# Fitting a helical minibinder to a DUF3387 protein

How can a small binder cover nonpolar side chains that lie among charged ones, without stranding a charge away from water? A largely helical site on a bacterial DUF3387 domain-containing protein poses this problem.

Target sequence: MARDIRESHRRGEEEGLSQEEIAFYDALAENESAVEIMRDESLRVIAHELLNSLKKNVTVDWSKRESARARMRVLVKKILRKYGYPPDMQDAAVQAVLRQAEELSAQWAS

Starting binder: SNEREEREDREIERRNEEVLREHFVKLREHGYSEEEAREIVEANREMMQALLEERRERRRAAQ

A model of the two together, with the target as the first chain:
Amino acid sequence: MARDIRESHRRGEEEGLSQEEIAFYDALAENESAVEIMRDESLRVIAHELLNSLKKNVTVDWSKRESARARMRVLVKKILRKYGYPPDMQDAAVQAVLRQAEELSAQWAS
Amino acid sequence: SNEREEREDREIERRNEEVLREHFVKLREHGYSEEEAREIVEANREMMQALLEERRERRRAAQ
């Protein structure tokens, strides 16, 4: 089901994104307008950067502390701006990304 | 085998360049200045190049 949809996004680069990259890609693509404005390749760039940067910057308790969550929000928004994610959609995308980061980082910190 | 891999890489590079050109146009349509749009596209280009290089390294390691 999800695999069929993702096969249509393939551009000869790789035949399978990591599950963690897919999770961030999906968060970025929740807004259909963002998908129309950006191509799959650009969204993959952002998803890859989010995964790498968040993995380097999370702490075990980041989701439980307001200051740590605020720093992660700033980091995510900086990445979205750097790679040109539509500004009017950024706040919603930040929330979706942080939700995914919370789920994934439970596996990183275990 | 090397010729096929080189052809695939050139195809990826060509598509990446097409994506970057489209993104530049979209940014300009949405009010970004030429300087701002160029800066964003350059950041994307750098990452796309890095991802392609990682792909090449993985193929070498697997062969």

All structures and binding outcomes here are computed predictions, not measurements. The binder presents two helices joined by a loop. Each round makes swaps in the working design, the best binder so far, and is judged against it. Swaps carry forward only where stated.

## Both helices

What does L51M do on helix 2, where the binder's leucine rests against target H48? It outperforms the start in silico and becomes the working design. Methionine reaches target R44 and V45 as well as H48, probably because its longer, flexible chain follows the surface more closely.

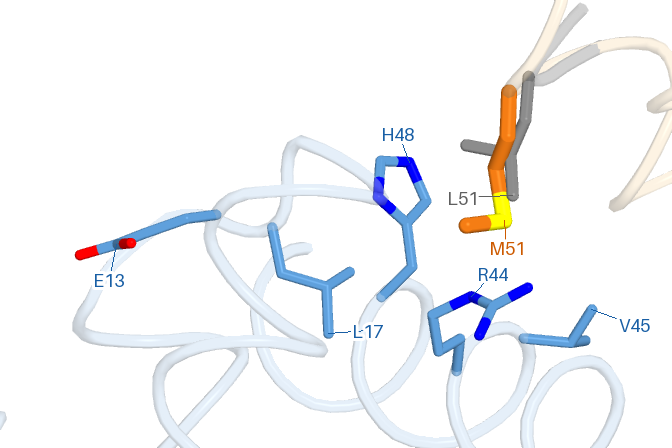
L51M beside target R44, V45 and H48, with the old side chain gray, the new one orange and target residues blue. These views use one predicted model apiece and draw its polar contacts as dashes; only those that persist from model to model count as bonds in the text.

Binder H23 touches target M38, binder M51 spans target R44, V45 and H48, and binder R58 has no steady partner. How does H23Q+M51Y+R58Q fare? It underperforms in silico. The pose shifts, binder Q23 meets target I37, and the tyrosine misses target R44. A rigid ring may fit less well, though no swap is isolated.

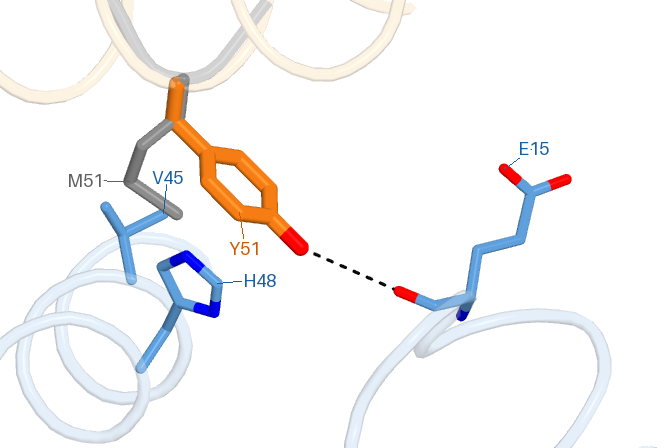
M51Y near target V45 and H48, with the old binder laid onto the new pose.

And H23M alone, replacing the histidine against target M38? The prediction is about unchanged. Methionine only grazes target S42, suggesting that the histidine's contact contributes little.

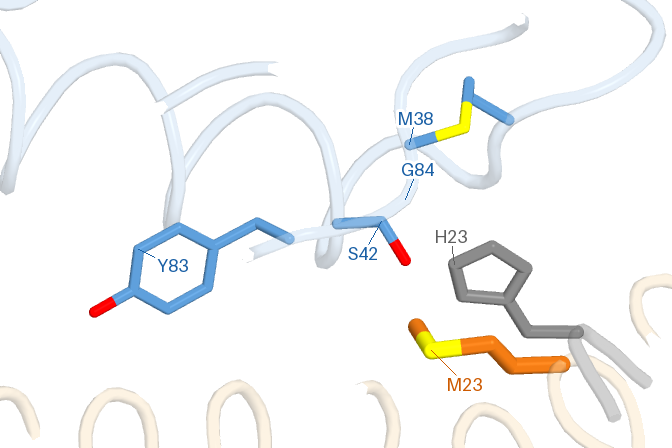
H23M near target M38 and S42.

What follows from E5H+H23F+H30R, where the glutamate has no steady contact and the histidines touch target M38 and I37, respectively? The trio outperforms the working design in silico and is kept. Binder F23 covers target M38 and G84, while binder R30 stays on target I37. The phenyl ring may pack better, but the credit belongs to the group.

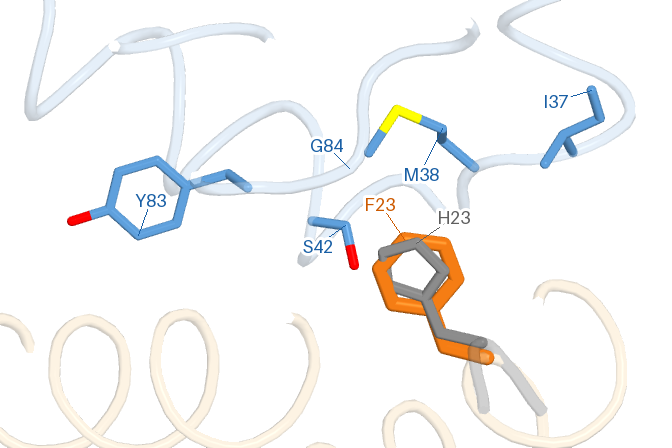
H23F near target I37, M38 and G84.

Binder R30 lies on target I37, and binder R55 brushes target E14. What comes of R30F+R55W? In silico, the pair underperforms. Phenylalanine retains target I37, and tryptophan merely skims target E15 and G16. These similar contacts leave the drop unexplained.

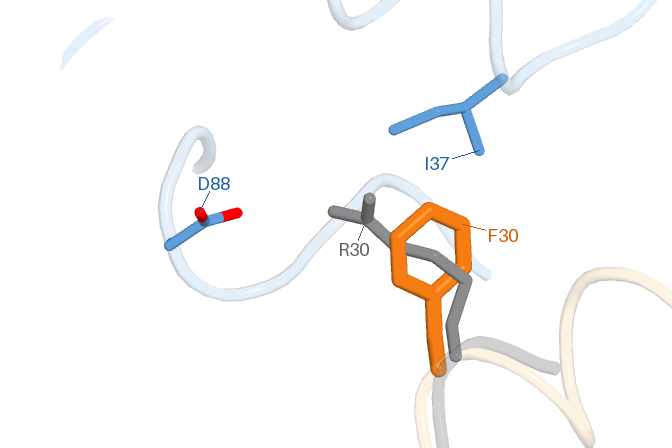
R30F near target I37 and D88.

How does M51L affect the binder's patch against target R44, V45 and H48? This variant underperforms by a wide margin in silico. Leucine keeps only target H48, supporting the inference that methionine's reach matters.

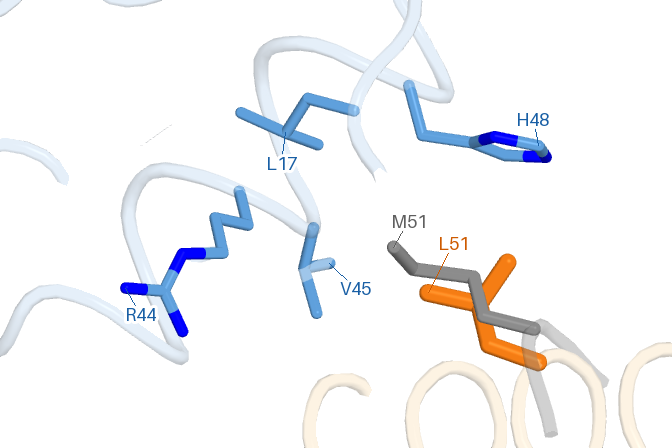
M51L beside target R44, V45 and H48.

## Around target Y83 and V45

Binder L27 grazes target G84, while binder N44 lies against target Y83 and hydrogen-bonds to its backbone. What happens with L27F+N44R? It underperforms heavily in silico, and no reliable pose emerges. The larger side chains may fit poorly, but there are no contacts to confirm this.

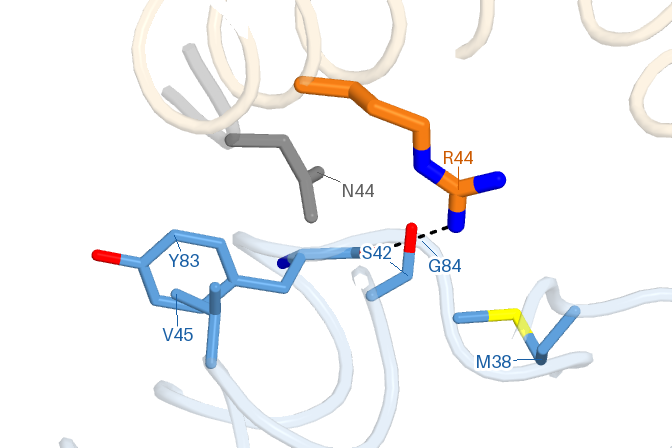
N44R near target S42, V45 and Y83.

What about L27A+M48Q, which changes that same leucine and the methionine resting on target E41 and V45? The variant greatly underperforms in silico and cannot be placed with confidence. Both swaps remove nonpolar surface, which could disturb the interface or the binder's own fold.

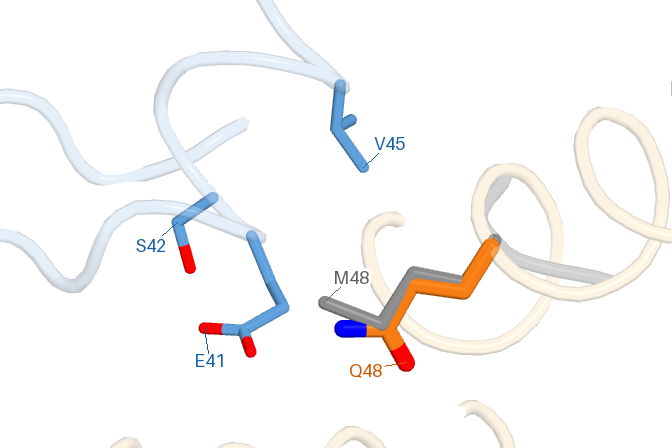
M48Q near target E41, S42 and V45.

Binder F23 covers target M38 and G84, binder K26 touches target I37, and binder E54 hydrogen-bonds to target H48. Where does F23H+K26Q+E54K land? It comes out about level in silico. Histidine keeps target M38, and the other two contacts become marginal. None of the interactions given up appears essential, which also cautions against crediting binder F23 for the earlier gain.

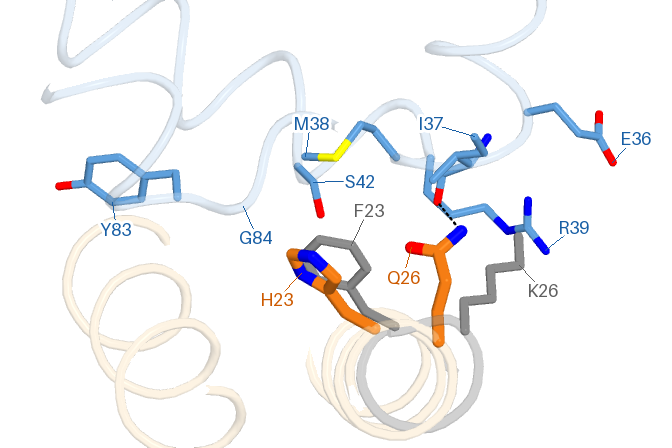
F23H+K26Q near target I37, M38 and G84.

What does N16Y+I40E do, given that the asparagine brushes target E41 and the isoleucine sits against target Y83 and G84? It underperforms sharply in silico, leaving no trustworthy pose. Burying a carboxylate against a ring and backbone is a plausible cost, although the new tyrosine may contribute.

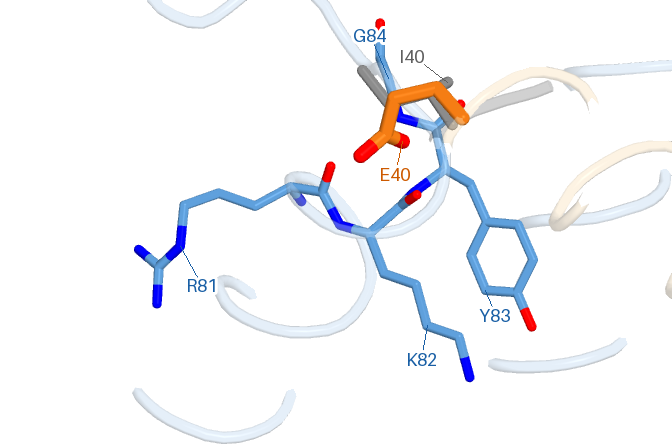
I40E near target Y83 and G84, with the variant laid onto the earlier design's pose.

Binder A43 nestles against target K82 and Y83. How does A43S compare? The two designs perform much alike in silico. Serine holds both contacts, so there seems to be room for a small hydroxyl.

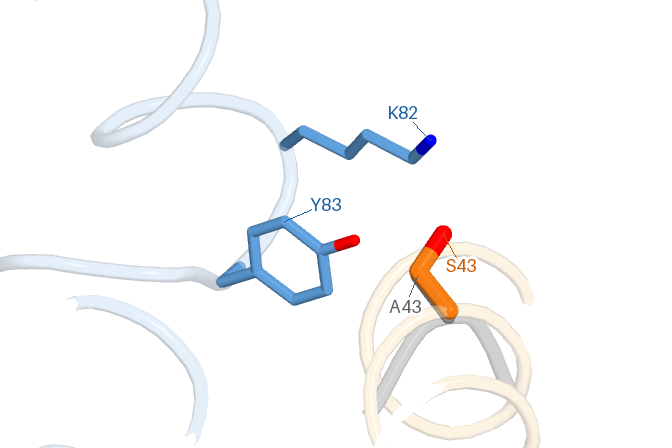
A43S beside target K82 and Y83.

## The loop and the helix faces

In the loop, binder Y32 lightly touches target G84, Y85 and P87, while binder A50 on helix 2 has no steady partner. What results from Y32R+A50K? The pair outperforms in silico and joins the working design. Arginine settles against target P87, lysine finds no lasting contact, and binder N44 gains a hydrogen bond to target S42. Added positive charge might suit acidic target residues such as D88 and E49, though neither new side chain forms a salt bridge.

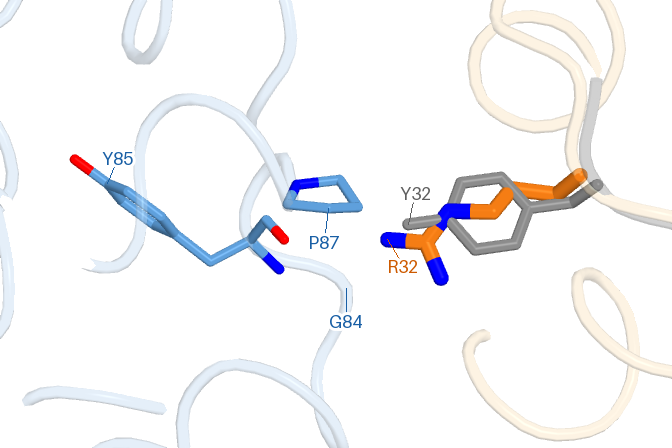
Y32R near target G84, Y85 and P87.

Binder N44 now hydrogen-bonds to target S42 and the Y83 backbone, and binder M48 lies over target E41 and V45. What is the effect of N44W+M48N? The computed result hardly moves. Tryptophan spreads over target S42, V45, I46 and Y83 and keeps the backbone bond, while binder N48 loses touch. Broader packing at one position may offset the loss at the other.

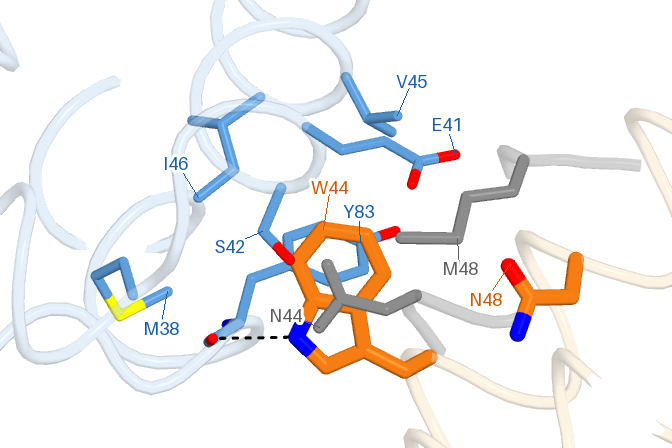
N44W+M48N near target E41, S42, V45, I46 and Y83.

How does H5N+R59L fare, when neither original residue steadily contacts the target? It roughly ties with the working design in silico. The replacements find no partners either, which probably explains the tie.

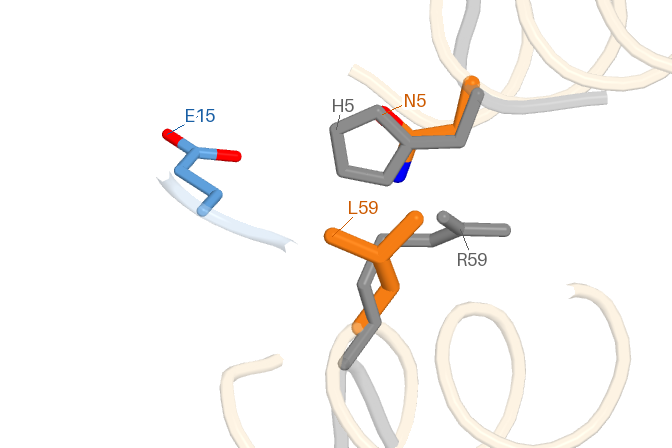
H5N+R59L, with target E15 drawn.

Binder E22 forms a salt bridge with target R39, binder M48 covers target E41 and V45, and binder E54 hydrogen-bonds to target H48. What does E22N+M48Y+E54Y bring? This set underperforms severely in silico. Binder Y48 keeps both neighbors and adds a hydrogen bond to target S42, but the other two positions disengage. Losing the glutamates may be costly, as may the ring's bulk.

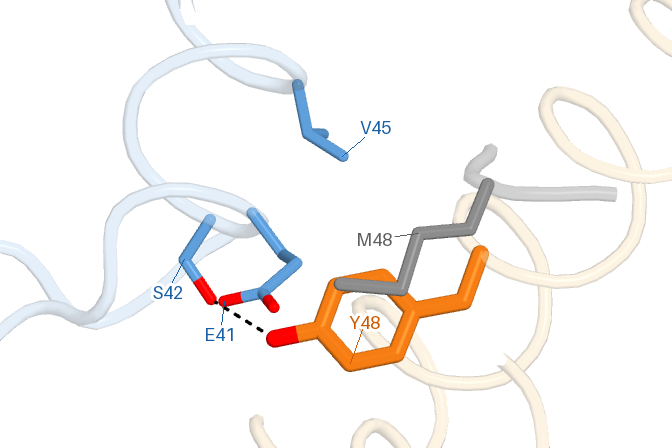
M48Y near target E41, S42 and V45.

What of V19W+N44V, where the valine meets target R39 and E41 and the asparagine bonds to target S42 and Y83? The combination underperforms in silico. Tryptophan adds contact with target S42 and a hydrogen bond to target E41. However, binder V44 touches only target Y83, without hydrogen bonds, and binder M48 leaves target V45. The losses on helix 2 may outweigh the gains.

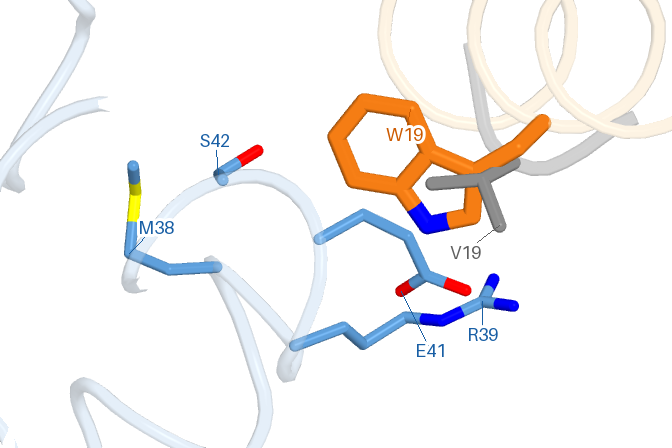
V19W near target R39, E41 and S42.

Binder R15 pairs with target E41 while lying near the like charge of target R39, and binder N44 bonds to target S42 and Y83. How does R15K+N44L turn out? It about matches the working design in silico. Lysine touches target E41 without the salt bridge, and leucine fits against target S42, V45 and Y83. Nonpolar packing apparently can stand in for the asparagine's hydrogen bonds.

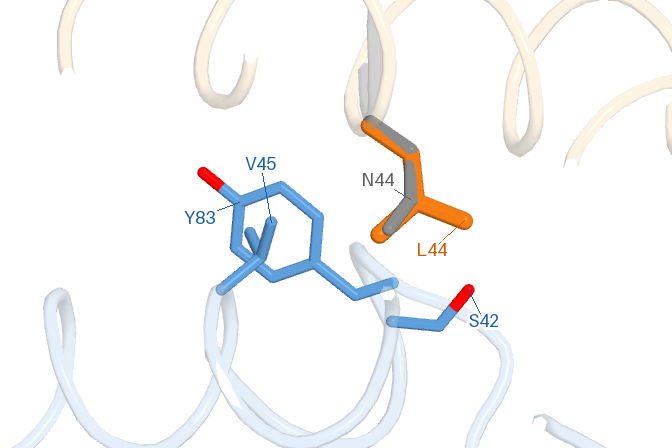
N44L beside target S42, V45 and Y83.

## The whole interface

The best design carries E5H+H23F+H30R+Y32R+A50K+L51M. It far outperforms the start in silico, and its interface is predicted with confidence.

Final binder: SNERHEREDREIERRNEEVLREFFVKLRERGRSEEEAREIVEANREMMQKMLEERRERRRAAQ

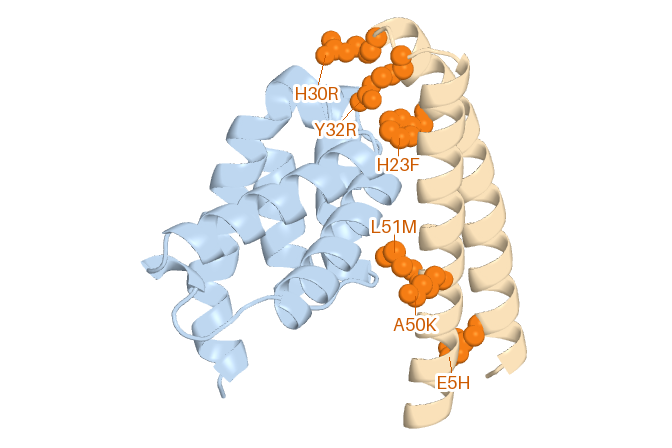
The final complex, with the target pale blue, the binder pale orange and side chains that differ from the start as orange spheres.

The predictions favor a binder whose helix 2 packs closely along target V45, H48 and Y83. The clearest preference is for flexible methionine over leucine at binder position 51. Nearby, the favored design has nonpolar I40, M47 and M48, and position 43 accepts a small alanine or serine. Binder position 44 seems to need to reach both target S42 and Y83, through either hydrogen bonds or packing.

Around this core, binder V19 and F23 add packing, while binder R15 and E22 pair with target E41 and R39. Binder F23, R30, R32 and K50 are favored only as members of grouped swaps.

The predictions argue against leucine at binder position 51. More tentatively, since these swaps come in groups, they disfavor charge at binder positions 40 or 44, replacing binder L27, and giving up binder E22 and E54 together.